Interviewer: The target is Protein spaetzle 3, from arthropods, possibly just one domain of it: MTSYPSFSQSWRGRRSANETVAPRAAGRRTKRDDPIPAPPTIDKNSEHRVDSCESRMEIMTPFWAENSAKEVRVIVNTKNFPQAIRVEICTRPTTSYCSGNCLCEQKYTWYRLLAYDPDNDCKGIFIDWFLYPSCCACRCKP

The starting minibinder is: MTLEEELDRLLDEHQDKLDELVRIVIEAERNGEDAREEIKRNRKELKPIFRRKLELVKEIEKNN

In silico complex, binder last:
């Protein structure tokens, strides 16, 4: 089992500062495009729905990772430009919310991150591809 | 100084060097200049910072 040490410390304090600035409506005052409907903020029924598979979600800013070829890369994070990713990891293989022959399956997705090769001083910085847990899906046999 | 405090300082130092590296690369691209020596110099300073960060993370995980 290979695992990275986690350097995902950039969310301490900074998340609070960045999140105090709410997204603004479009700056145009003459006309507005129809907004994408947000989930109703007063819909109490949505508070009672849960994901069928139990999972843990976190936002992380990785310091280093292995690419698709298992080569170690250092992820370029600067004070003004952190490269955050959203991961979601299954916490249980089964769920009481899905009947039958169902299991919770870990899904993955690719992220493009700016990185450098710690073992090659000549390459500068470049985009590479990294695979991370993305969601937990209930999958059933009929 | 705690291991976590030292890691915070190294994170700041690493971010400063990375910001410098990004500026070197962007300015060289914009001006059509060769920045390979400047990149190499910056990268040589990055190596010990990254190695020390790995050591600190391993020590913190061992103490958990």
């Amino acid at each position: 089992m290979t695992s990275y040490p986690s350097f995902s410390q950039s969310w301490r304090g900074r998340r609070s500062a960045n999140e105090t600035v709410a997204p603004r409506a479009a700056g145009r005052r003459t006309k507005r495009d129809d907004p994408i409907p947000a989930p109703p903020t007063i819909d109490k029924n949505s508070e009672h729905r849960v994901d069928s598979c139990e999972s843990r979600m976190e936002i992380m800013t990785p310091f280093w990772a292995e690419n698709s070829a298992k080569e170690v890369r250092v992820i370029v994070n600067t004070k003004n430009f952190p490269q955050a990713i959203r991961v979601e990891i299954c916490t249980r293989p089964t769920t009481s919310y899905c009947s039958g022959n169902c299991l919770c399956e870990q899904k993955y997705t690719w992220y493009r991150l700016l990185a450098y090769d710690p073992d090659n001083d000549c390459k500068g910085i470049f985009i590479d591809w990294f695979l991370y847990p993305s969601c937990c899906a209930c999958r059933c046999k009929p | 100084m705690t291991l976590e405090e030292e890691l915070d300082r190294l994170l700041d130092e690493h971010q400063d060097k990375l910001d410098e590296l990004v500026r070197i690369v962007i300015e060289a691209e914009r001006n059509g200049e060769d920045a390979r020596e400047e990149i190499k110099r910056n990268r040589k300073e990055l190596k010990p910072i990254f190695r020390r960060k790995l050591e600190l993370v391993k020590e913190i995980e061992k103490n958990n």

Designer: Every structure and binding outcome here comes from computation rather than experiment.

Interviewer: If the first round puts R43S into the binder, what outcome do you anticipate?

Designer: A decline in predicted binding. R43, on the binder's second helix, lies against the target's Y116, forms a salt bridge with its D121 and hydrogen-bonds to its backbone at D117 and N120. Serine is probably too short to stand in, and the variant has no reliable pose. The starting design stays the parent sequence.

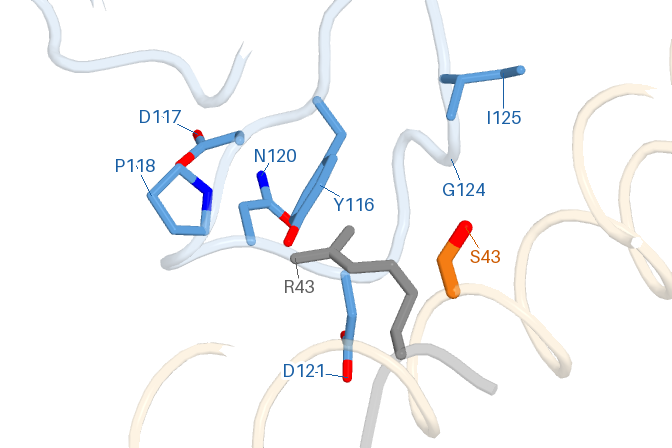
R43S near the target's Y116 and D121, with the old side chain gray, the new one orange and target residues blue. Throughout, dashed lines are the polar contacts of just the one model drawn; the text counts only contacts that most of the models share.

Interviewer: Is H14S+D19A+K44E predicted to outperform the parent sequence?

Designer: No, it underperforms badly. On the first helix, H14 hydrogen-bonds to the target's Y116 and D19 rests against its T78, and shorter side chains may lose both contacts. K44E, on the second helix, puts a negative charge near the target's acidic D121. No trustworthy pose emerges, and I can't single out one mutation.

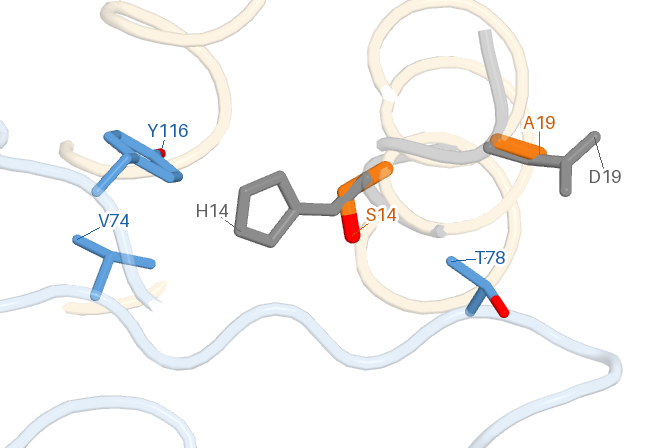
D19A and H14S, laid onto the earlier pose, with the target's V74, T78 and Y116.

Interviewer: Does V22A+R43E+K47Y come out as a poorer binder?

Designer: Yes, a far poorer one in the prediction. R43 and K47 both form salt bridges with the target's D121. Glutamate could repel that aspartate, and tyrosine has no charge to offer it. V22, on the first helix, only grazes the target's V76, T78 and I125. Charge is a plausible cause, though the pose is uncertain and the mutations come together.

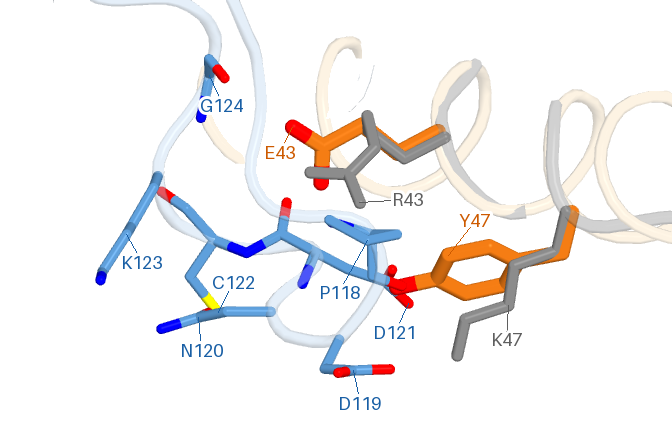
R43E and K47Y, laid onto the earlier pose, beside target residues P118 to G124.

Interviewer: True or false: K47R changes predicted binding very little.

Designer: False; it improves. Arginine keeps the salt bridge to the target's D121 and adds a hydrogen bond to the backbone of its P118. The broad guanidinium group can serve several partners at once, which may explain the gain, even though the binder's F50 loses touch with the target's W64. K47R joins the parent sequence.

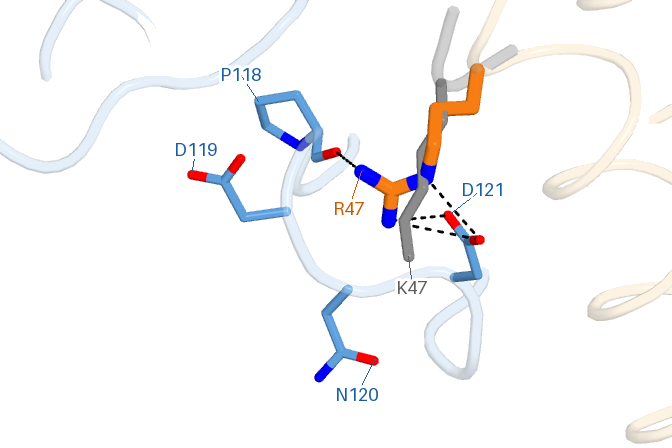
K47R with the target's P118, D119, N120 and D121.

Interviewer: What would you expect from D19L+V57Y+E61Q?

Designer: A steep decline in modelled binding. D19L removes a polar group beside the target's T78. Late in the second helix, V57 touches the target's P5 and W11, and E61 also meets that proline. Tyrosine might be too bulky at 57, but with no dependable pose, the cause stays open.

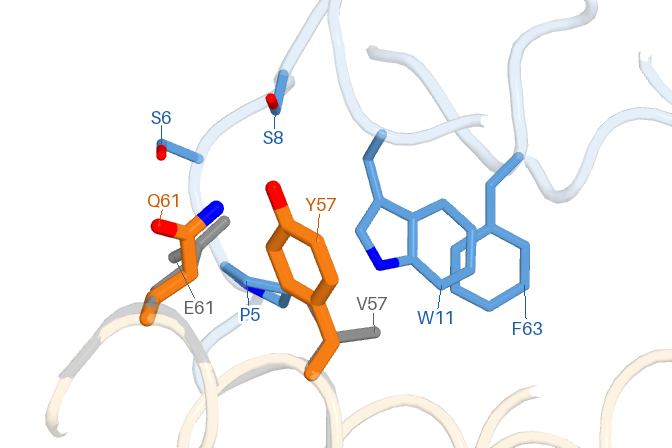
V57Y and E61Q, laid onto the earlier pose, near the target's P5, W11 and F63.

Interviewer: Does L18F beat the parent sequence in the prediction?

Designer: No, it falls far behind. L18, on the first helix, nestles against the target's V76 and Y116. Phenylalanine is hydrophobic too, yet the variant finds no convincing placement. I infer that the space suits leucine's shape and can't take a larger, rigid ring.

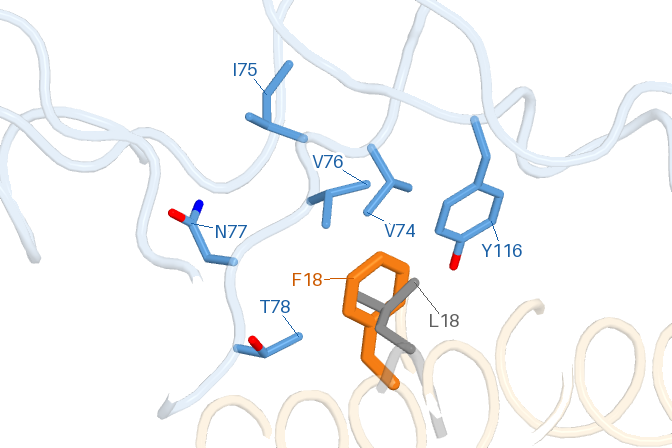
L18F with the target's V74 to T78 and Y116.

Interviewer: Is I24V expected to be a poorer binder?

Designer: No, an equivalent one. Neither isoleucine nor valine makes lasting contact with the target from this first-helix position, so losing a methyl group probably matters little. The binder's K58 picks up the target's S3, to no evident benefit. The parent sequence keeps I24.

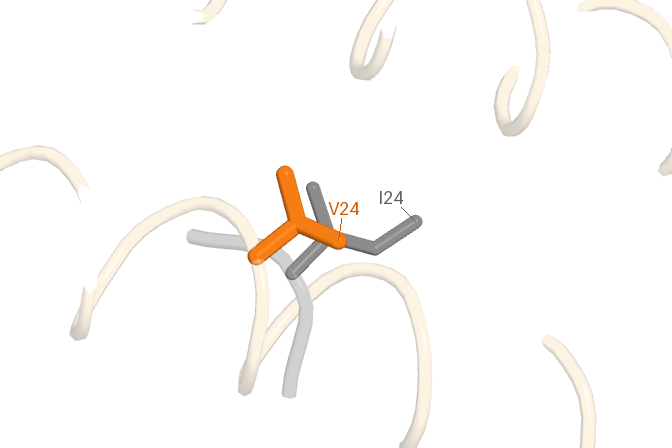
I24V, with no target residue close enough to be drawn.

Interviewer: True or false: D12N+R47E+L54E makes little difference to computed binding.

Designer: False; it deteriorates sharply, leaving no credible pose. The binder's D12 has no consistent partner. R47E, however, reverses the charge facing the target's D121, and L54E puts a carboxylate where leucine touches the target's Y4 and P5. Either could be costly, and this round can't separate them.

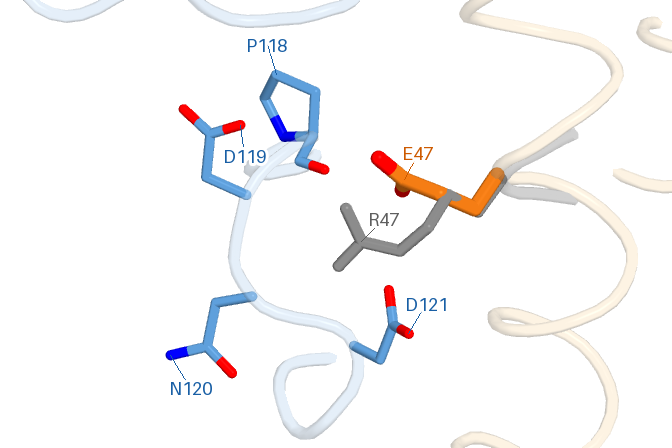
R47E, laid onto the earlier pose, with target residues P118 to D121.

Interviewer: What outcome do you anticipate for R43F?

Designer: A drop in predicted binding. The ring lies against the target's Y116, D121 and G124, but it can't reproduce arginine's salt bridge to D121 or its hydrogen bonds to the backbone of D117, N120 and K123. The binder's V25 also loses the target's I125. In this parent sequence, the new packing apparently doesn't repay those losses.

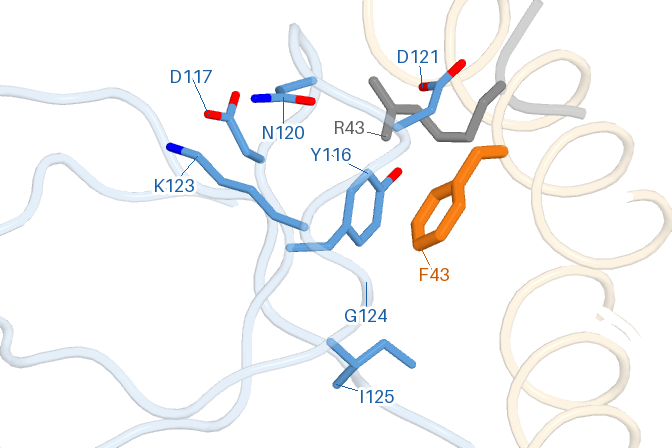
R43F among the target's Y116, D121 and G124.

Interviewer: Does the prediction put K53M ahead of the parent sequence?

Designer: Yes, far ahead. Both residues reach from the second helix to F63, on a target strand. Methionine offers similar length without a charge, so it probably sits more comfortably against that aromatic ring. The binder's F50 also regains the target's W64. K53M is carried forward alongside K47R.

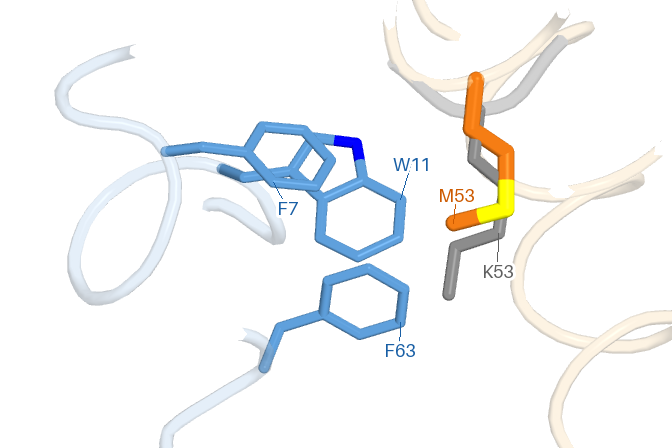
K53M with the target's F7, W11 and F63.

Interviewer: Is F50I a poorer binder, as modelled?

Designer: No, it is about equal. F50, on the second helix, covers a hydrophobic patch made of the target's F63, W64, V74 and P118. Isoleucine loses W64 but holds the rest, suggesting that an aromatic ring is optional here. F50 stays in this round.

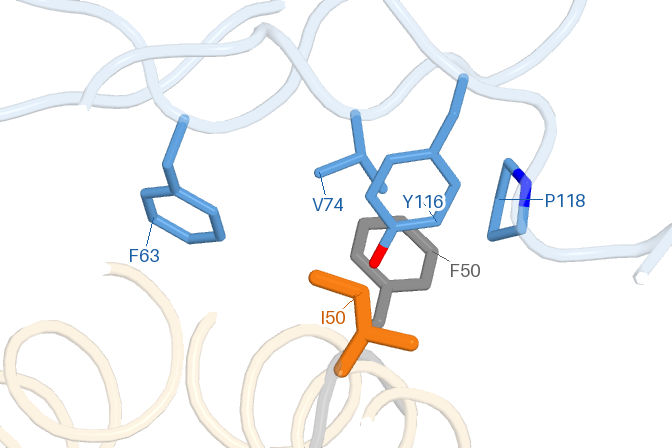
F50I, with the old binder laid onto the new pose, near the target's F63, V74 and P118.

Interviewer: True or false: D19E leaves predicted binding much as it is.

Designer: True. In the current parent sequence, D19 touches and hydrogen-bonds to T78 and N80 in a target loop. The longer glutamate still touches T78 but bonds to the backbone of K79 instead. That looks like an even trade, and D19 stays.

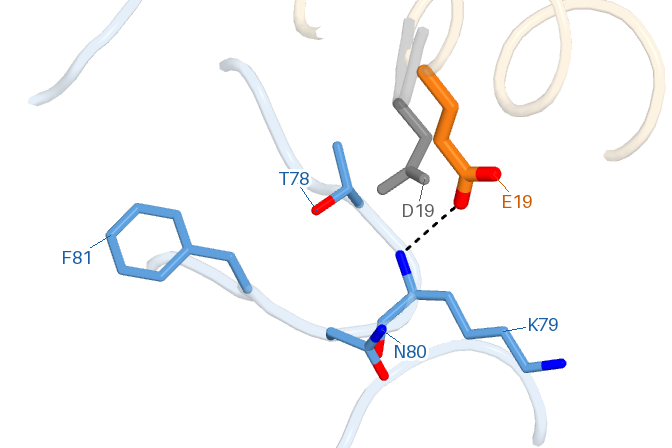
D19E beside the target's T78, K79, N80 and F81.

Interviewer: What would L7M+R43L+L46M do?

Designer: Essentially nothing to predicted binding. M7, on the binder's first helix, keeps the target's W11 and adds its F7. M46, on the second, meets the target's Y116 as leucine does. L43 gives up arginine's polar bonds but sits against the target's Y116, D121 and G124, while the binder's K40 and K44 come into contact with D121. Gains may offset losses, and none of these mutations is kept.

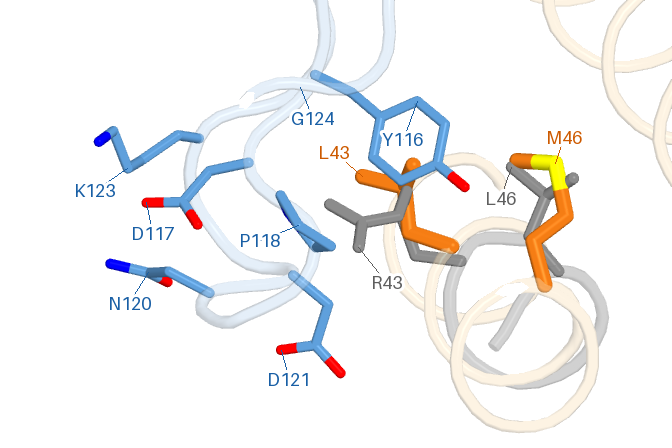
R43L and L46M near the target's Y116, D121 and G124.

Interviewer: Is F50Y expected to outperform the parent sequence?

Designer: No, they perform alike. Tyrosine covers the same hydrophobic patch and adds a hydrogen bond to the target's W64, while the binder's E61 gains one to the target's backbone at F7. New hydrogen bonds often just replace bonds to water, which may be why nothing improves. The parent sequence is unchanged.

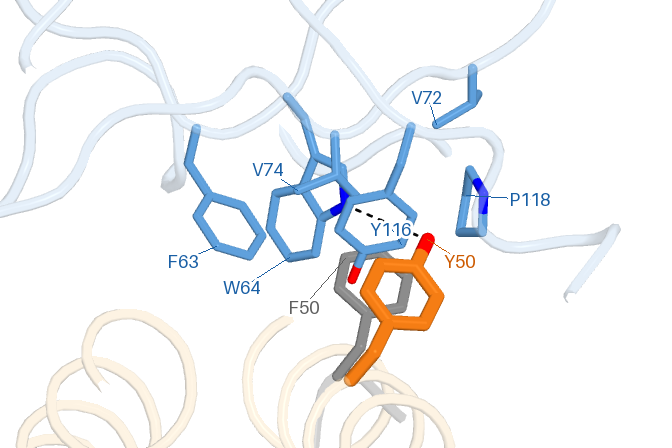
F50Y with the target's F63, W64, V74 and P118.

Interviewer: Is L11A+L18P+L21P predicted to be a poorer binder?

Designer: Yes, much poorer, with no settled pose. These leucines line the first helix. L11 meets the target's W11, R12 and F63, L18 its V76, T78 and Y116, and L21 its I125. Alanine shrinks the hydrophobic surface, and prolines disrupt a helix's backbone hydrogen bonds, so both packing and fold may suffer.

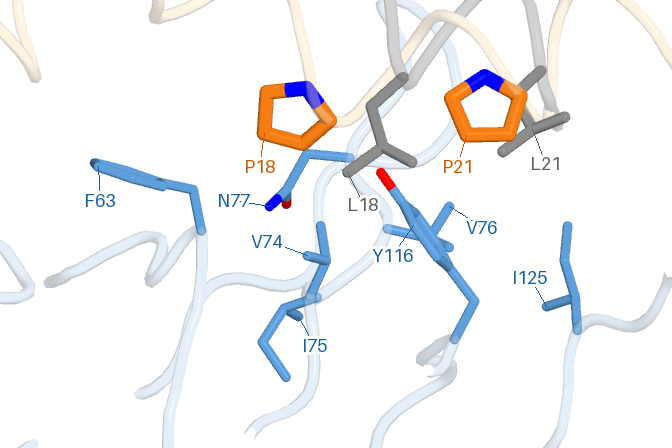
L18P and L21P near the target's V76, Y116 and I125.

Interviewer: True or false: K40R+R43F+F50I has little effect on computed binding.

Designer: False; it improves, and the binder shifts on the target. On the second helix, K40 touches the target's C122, whereas R40 has no steady partner. F43 trades arginine's polar bonds for packing against the target's Y116, D121 and G124. I50 holds the target's F63, V74 and P118 but loses its W64. Alone, R43F is unfavorable, though before K53M, and F50I is neutral, so these contacts don't explain the gain. The shifted pose may suit the combination, and the whole set is kept.

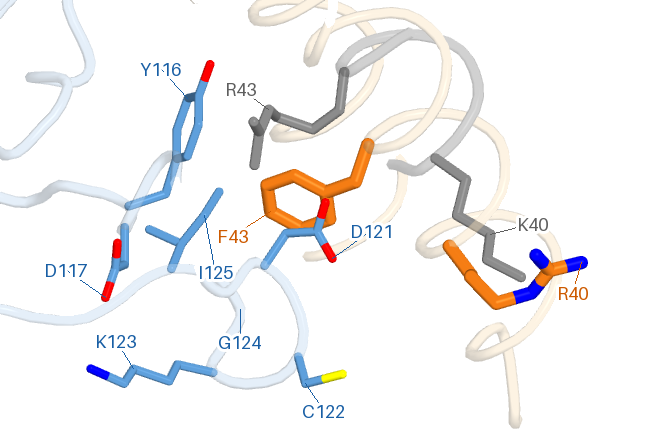
R43F and K40R near the target's Y116, D121, C122 and G124.

Interviewer: Which design is best overall?

Designer: The one carrying K40R+R43F+K47R+F50I+K53M. It has a confidently modelled interface and is predicted to bind far better than the start. Its sequence is: MTLEEELDRLLDEHQDKLDELVRIVIEAERNGEDAREEIRRNFKELRPIIRRMLELVKEIEKNN

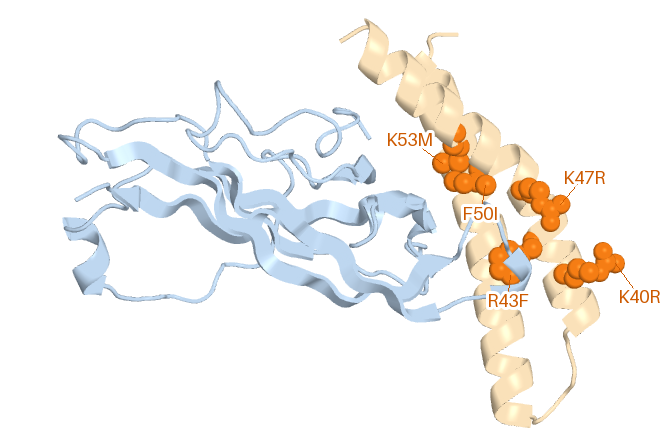
The whole final complex, with the target pale blue, the binder pale orange and side chains that differ from the start as orange spheres.

Interviewer: What does this target want from a binder?

Designer: The predictions favor hydrophobic cover over the target's strand residues F63, W64, V72, V74 and Y116. The binder supplies it through L11, L18, L46, I50, M53, L54 and V57. Methionine is strongly preferred to lysine at 53, while position 50 accepts isoleucine, phenylalanine or tyrosine. L21, V22 and I26 extend the cover to the target's loop residues I125, V76 and F81.

Polar groups complete the modelled interface. The binder's H14 hydrogen-bonds to the target's Y116, Q15 to its N77 backbone, and D19 to its T78 and N80, with glutamate also acceptable at 19. The target's D121 favors a positive partner at 47, arginine over lysine. Position 43 appears to need a sizeable side chain, either arginine or, with suitable accompanying mutations, leucine or phenylalanine.

The predictions argue against serine at 43 and phenylalanine at 18. Less certainly, since the evidence comes from combined mutations, they also disfavor acidic residues facing the target's D121, a charge at 54 and prolines within the first helix.